Student: How does a small helical binder grip a surface where greasy leucines, a phenylalanine and a valine lie among acidic and basic side chains? The target is the ribonuclease VapC from Hyphomicrobiales.

Target sequence: MFIDASAVIASLTGEPEAEIVGAKIDAARTAFAVSPVSLLETVANLARILREDHDTAHARVQEFLRVLDARTVSITPEIGMTAIAAHARYGKGRGHKARLNLGDCFAYACAKQLRVPLLCVGDDFIHTDVKVA

Starting binder sequence: GIWKRFRRLVKRAKREMEETGLSAEEVYEILKERNPDGSPKDLVMVDAVFFFIEIEEKLRRLRR

Folding the sequences together gives this model.
Amino acid sequence: MFIDASAVIASLTGEPEAEIVGAKIDAARTAFAVSPVSLLETVANLARILREDHDTAHARVQEFLRVLDARTVSITPEIGMTAIAAHARYGKGRGHKARLNLGDCFAYACAKQLRVPLLCVGDDFIHTDVKVA
Amino acid sequence: GIWKRFRRLVKRAKREMEETGLSAEEVYEILKERNPDGSPKDLVMVDAVFFFIEIEEKLRRLRR
């Protein structure tokens, strides 16, 4: 299961969606994965929310990932090619109902390349062909 | 599962803090001592509970 930054933030900050995310974590049939792009998004957002420096926010995110035994996958050229295709089809400003930003395109690409469900919060991915967890 | 165990331990830690008046750090040390087998996975879970309670307390202070 690939974990989008939106799901990590919801879990760590106790947003209402944290319970749904938690239920999906407990139902998961695959190992957990994140990417360097989703990690940066998560850390930057958490640092902003908590008014902390990036090193402190990074340590908090790493503890969450340790509980899940999550791995960080590399952004390969193949993932990059998939993200480009995702942006062309679903990107913000492309006239599609799915209005993926750049980070979303990489989360989509990682889930597709790993052939795993995408764990996320909100409506960003429901209009794409990615398997949402 | 992982999330259920996490949430249960958070509730237990908060109850200990309320009943004893101890800080989150002091309750964290108690939870580490009560780990029956000391397994690395249980210690990771206890650490995560402590970090989560710290985040909640910080958000409460930042509330608008």

Tutor: It has to cover the nonpolar patches while placing its charges sensibly around them. The binder's first helix begins at the target's D26, and its third runs from the target's V67 past E63 and R60 to L50. All structures here are computed, as is every verdict on whether an edit strengthens, weakens or preserves binding; nothing is measured.

Student: What does the first step, K58M in the binder's third helix, do?

Tutor: It comes out behind in the prediction. The lysine lies against the target's L50 and forms a salt bridge with its E52, though it is also near the target's positive R60. Methionine keeps only the L50 contact. The bridge is probably worth more than relief from that repulsion, so K58 stays.

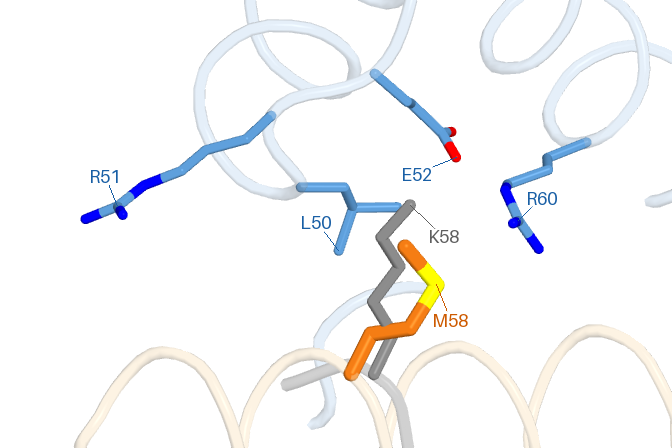
Binder edit K58M beside the target's L50, R51, E52 and R60, with the old side chain gray, the new one orange and target residues blue. In every panel, a dashed line is a polar contact in that particular model; the discussion ignores those that don't recur across predictions.

Student: How about F52W, L59F and L62F together, on the same helix?

Tutor: They are computed to be strongly unfavorable, and the binder no longer has a reliable placement. In the starting design, F52 grazes the target's S11 and L12, L59 meets its T13 and L50, and L62 meets its L50 and R51. Every replacement is bulkier, so crowding is plausible, but no single edit can be blamed.

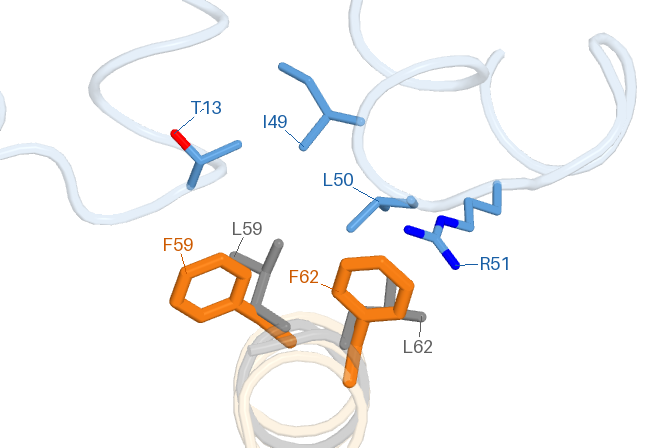
L59F and L62F, laid onto the earlier design's pose, near the target's T13, I49, L50 and R51.

Student: And D47R with F52Y?

Tutor: This pair comes out ahead in the prediction and becomes the running best. The aspartate bridges to the target's R66 but sits close to its negative E63. Arginine reverses the charge, lying along E63 and forming a salt bridge with it. Meanwhile Y52 settles against the target's L12, which the phenylalanine only brushes. Either edit could supply the gain, and both are carried forward.

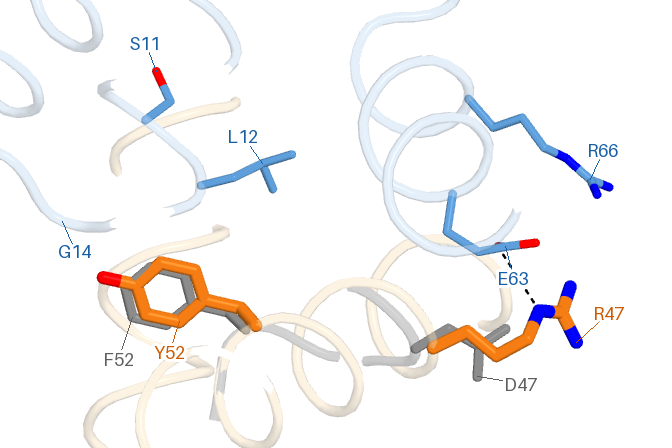
D47R and F52Y with the target's S11, L12, G14, E63 and R66.

Student: What happens with F51H, midway along the third helix?

Tutor: The edit is computed to be favorable, so H51 joins the running best. Phenylalanine touches the target's A59, R60 and E63. Histidine still rests against R60 and E63 and adds a hydrogen bond to R60, although the binder's K58 slips off the target's L50. A smaller, less greasy ring may suit this charged spot.

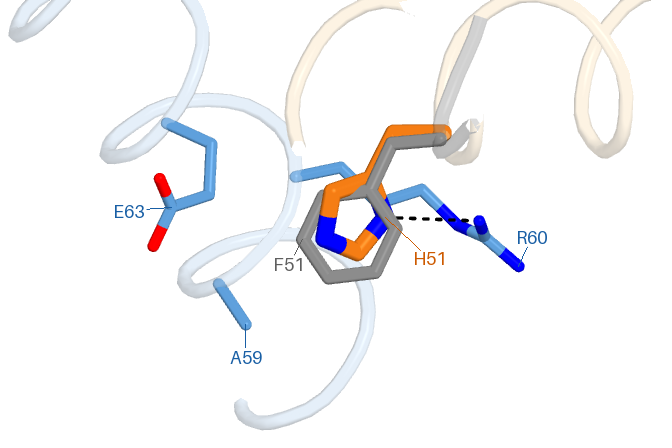
F51H next to the target's A59, R60 and E63.

Student: Next come V44K and H51V.

Tutor: The prediction is about level, and neither is kept. Valine at binder position 44 touches the target's R66 and V67, whereas lysine keeps only R66. V51 still contacts the target's R60 and E63 without the hydrogen bond, and the binder's R47 loses its salt bridge. So histidine's hydrogen bond seems dispensable, and its advantage over phenylalanine may partly reflect size.

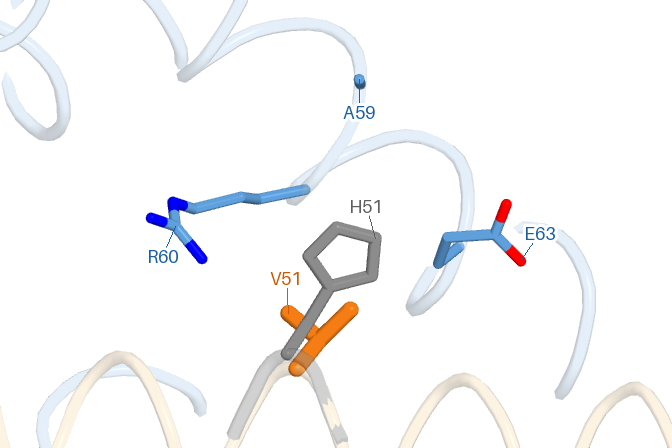
H51V with the target's A59, R60 and E63.

Student: What about G1A, at the binder's tip?

Tutor: It is computed to be neutral. Alanine rests against the target's D26, which glycine hardly reaches, but a methyl group beside a carboxylate presumably offers little. G1 remains.

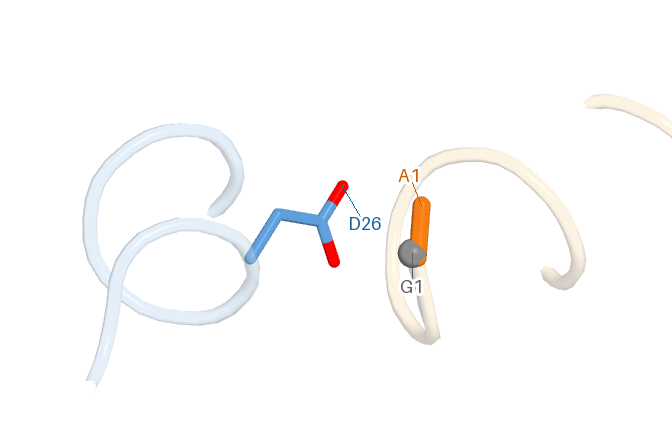
G1A beside the target's D26.

Student: How do W3Y, D37G and I53L fare?

Tutor: Together they come out ahead in the prediction, and all enter the running best. In the first helix, tryptophan touches the target's S11, A18, G22 and F64. Tyrosine trades S11 and A18 for I25, while the backbone hydrogen bond to the target's D26 persists. The binder's F6 now reaches the target's F64 and K58 regains L50, though the binder's R7 loses its bridge to the target's E19.

Binder positions 37 and 53 make no lasting target contact before or after. They could act through the binder's own fold, so the tyrosine cannot simply take the credit.

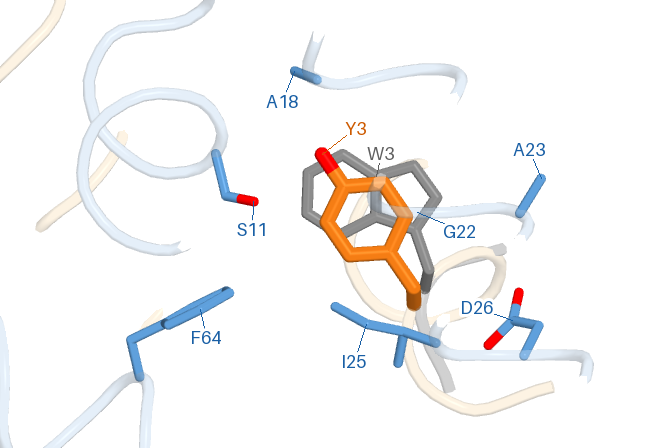
W3Y among the target's S11, A18, G22, A23, I25, D26 and F64.

Student: What if Y3W puts the tryptophan back, along with I30V and R64Q?

Tutor: The prediction hardly moves, so the running best stands. W3 recovers the target's S11 and A18 and gives up I25; the binder's R7 bridge returns and its F6 contact goes. Binder positions 30 and 64 have no steady contact either way. Both aromatic rings appear workable at position 3, which leaves the source of the previous gain uncertain.

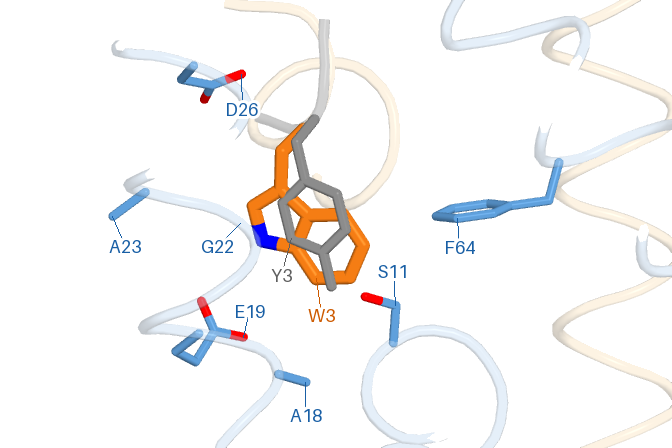
Y3W among the target's S11, A18, E19, G22, A23, D26 and F64.

Student: And F6L, in the first helix?

Tutor: That is computed to make no real difference and is not adopted. Leucine touches the target's F64 just as phenylalanine does, suggesting that nonpolar contact suffices without a ring. Elsewhere, the binder's Y52 gains hydrogen bonds to the target's S11, with no net benefit.

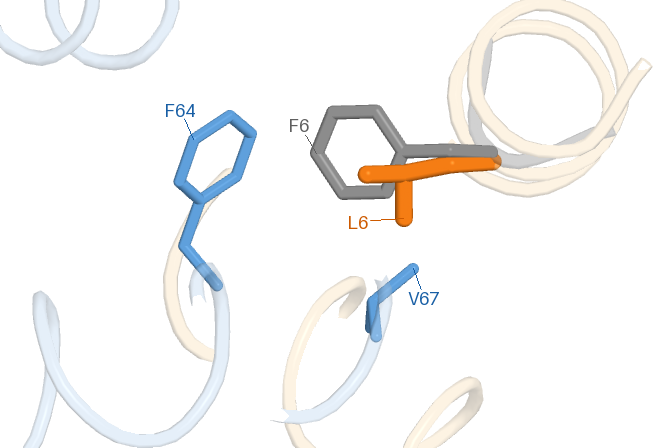
F6L near the target's F64 and V67.

Student: Further along that helix, what does K14R do?

Tutor: It comes out even in the prediction. The charge is preserved and neither side chain holds any target residue, so K14 stays.

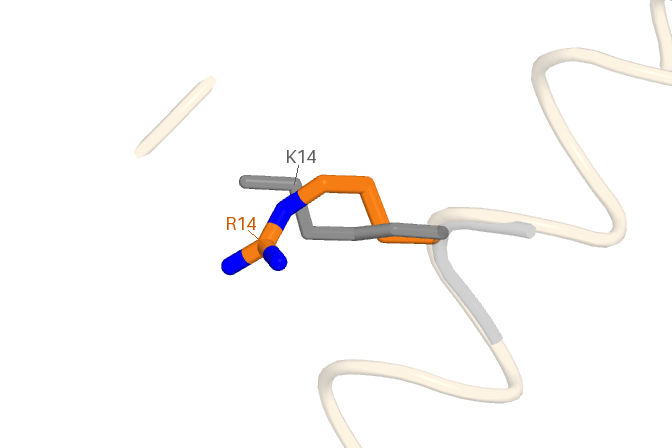
K14R, with no target residue close enough to be drawn.

Student: Now take R7M, V44K and V46I.

Tutor: The set is computed to be neutral and is left behind. Binder positions 7 and 46 make no steady target contact in either form. K44 only skims the target's R66 and V67, where valine sits snugly, and the binder's Y52 leaves the target's L12. Close contact at position 44 appears to be optional.

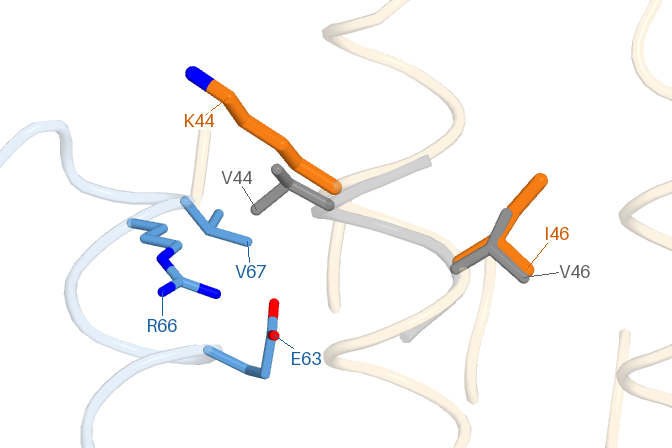
V44K and V46I near the target's E63, R66 and V67.

Student: What about Y52F with I55M?

Tutor: They come out behind in the prediction and are dropped. F52 still touches the target's L12, and M55 meets the same target residues as isoleucine: L12, L46, L50 and R60. The contacts don't explain the loss. A rigid, branched isoleucine may fit this leucine patch better than flexible methionine, but the missing hydroxyl could also matter.

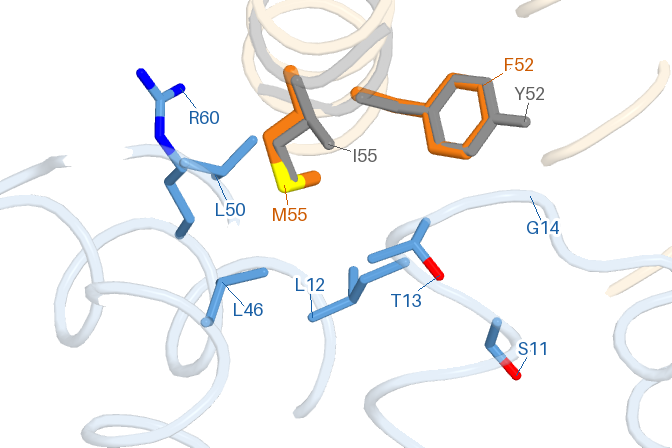
I55M and Y52F with the target's S11, L12, T13, G14, L46, L50 and R60.

Student: And I2V, V44K and L59R?

Tutor: This combination is computed to be unfavorable, so it is not kept. V2 preserves the backbone hydrogen bond to the target's D26 and the contact with its V67. K44 again sits loosely, as in an earlier neutral step. R59 keeps the target's T13 and L50, adds I49, and hydrogen-bonds to the T13 backbone. Putting a charge against that largely nonpolar patch is my main suspect, although the edit is never tested alone.

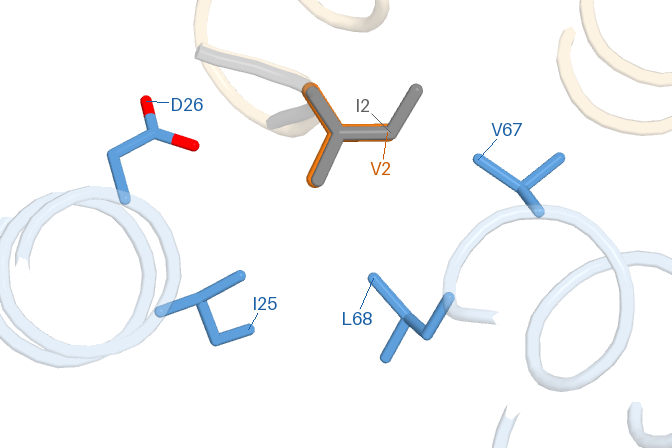
I2V near the target's I25, D26, V67 and L68.

Student: How does the binder take H51E, I55F and L62D?

Tutor: It comes out far behind in the prediction, with no trustworthy bound arrangement, so I can only reason from the old contacts. Glutamate replaces a histidine next to the target's acidic E63, phenylalanine adds bulk against its leucine patch, and aspartate removes nonpolar cover from its L50. Any of these could hurt, and none is retained.

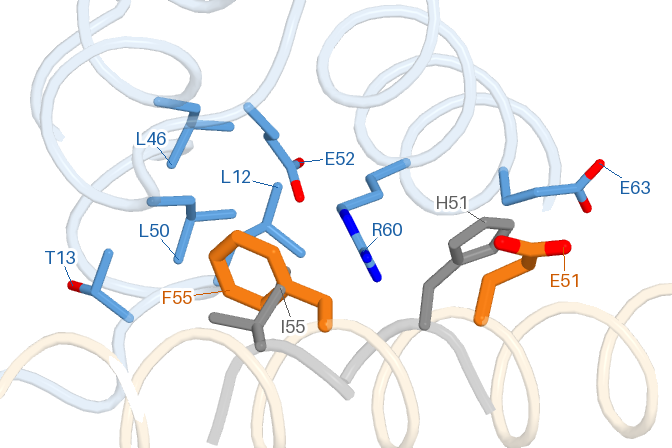
I55F and H51E with the target's L12, T13, L46, L50, E52, R60 and E63.

Student: What of K11A, H51V and Y52M?

Tutor: They are computed to leave things about the same, and the running best holds. Binder position 11 has no steady target contact. V51 again touches the target's R60 and E63 without a hydrogen bond, and M52 takes over tyrosine's contact with its L12. Position 52 apparently can do without a ring or hydroxyl, which points tentatively to I55M in the earlier loss.

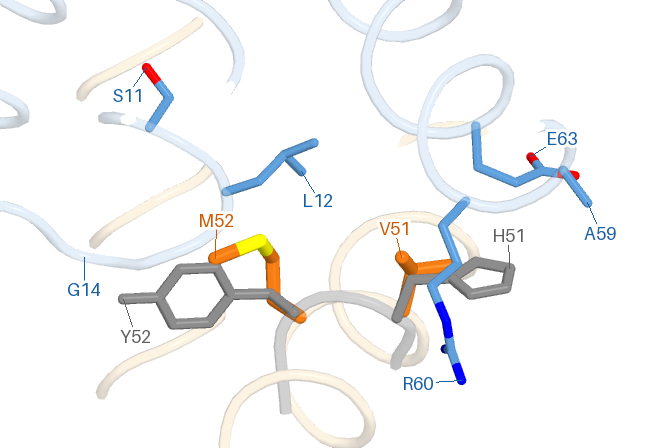
H51V and Y52M with the target's S11, L12, G14, A59, R60 and E63.

Student: And R47Q, E54S and I55L?

Tutor: These are computed to be heavily unfavorable and are discarded. Q47 gives up the salt bridge to the target's E63 for a hydrogen bond to its R66. S54 scarcely reaches the target's R60, to which glutamate bridges. L55 keeps isoleucine's partners, but in the first helix Y3 loses the target's I25 and F64, and F6 also leaves F64. Lost charge pairing is a likely contributor, though the altered shape at position 55 may share the blame.

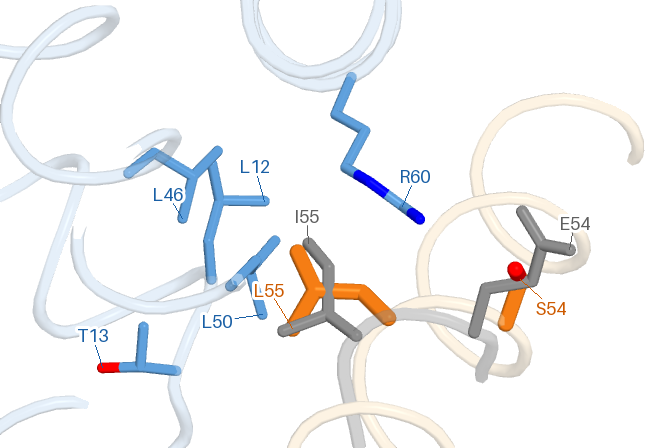
I55L and E54S with the target's L12, T13, L46, L50 and R60.

Student: Which design is best overall?

Tutor: The one carrying W3Y, D37G, D47R, F51H, F52Y and I53L. It comes out far ahead of the start in the prediction, with a confidently modelled interface.

Final binder sequence: GIYKRFRRLVKRAKREMEETGLSAEEVYEILKERNPGGSPKDLVMVRAVFHYLEIEEKLRRLRR

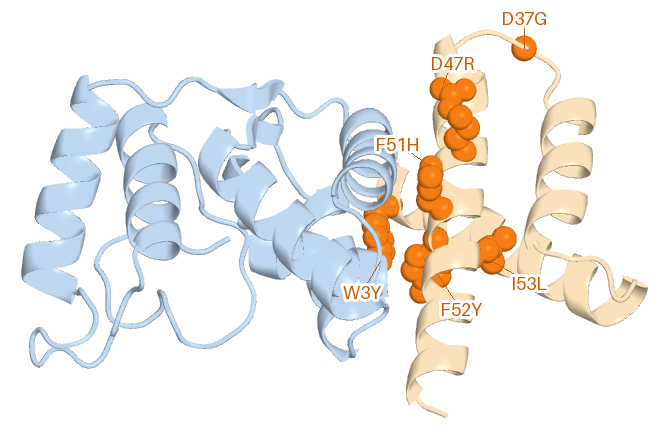
The whole final complex, with the target pale blue, the binder pale orange and side chains that differ from the start as orange spheres.

Student: So what does this target want from a binder?

Tutor: The predictions favor a third helix with aliphatic side chains over the target's leucines: I55 against L12, L46 and L50, with L59 and L62 continuing the cover of L50. Around them they favor complementary charges, with the binder's R47 facing the target's E63, E54 facing R60, and K58 facing E52. Of these, only K58 is tested alone.

Binder position 51 does well with a modest side chain, histidine or valine, and position 52 accepts tyrosine or methionine against the target's L12. The first helix offers backbone hydrogen bonds from positions 2 to 4 to the target's D26, with an aromatic residue at 3 and a nonpolar one at 6 against its F64.

The predictions argue against swapping K58 for methionine and, less certainly because those edits come in groups, against replacing I55, removing the charges at 47 and 54 together, or putting bulky rings or charges at 59 and 62.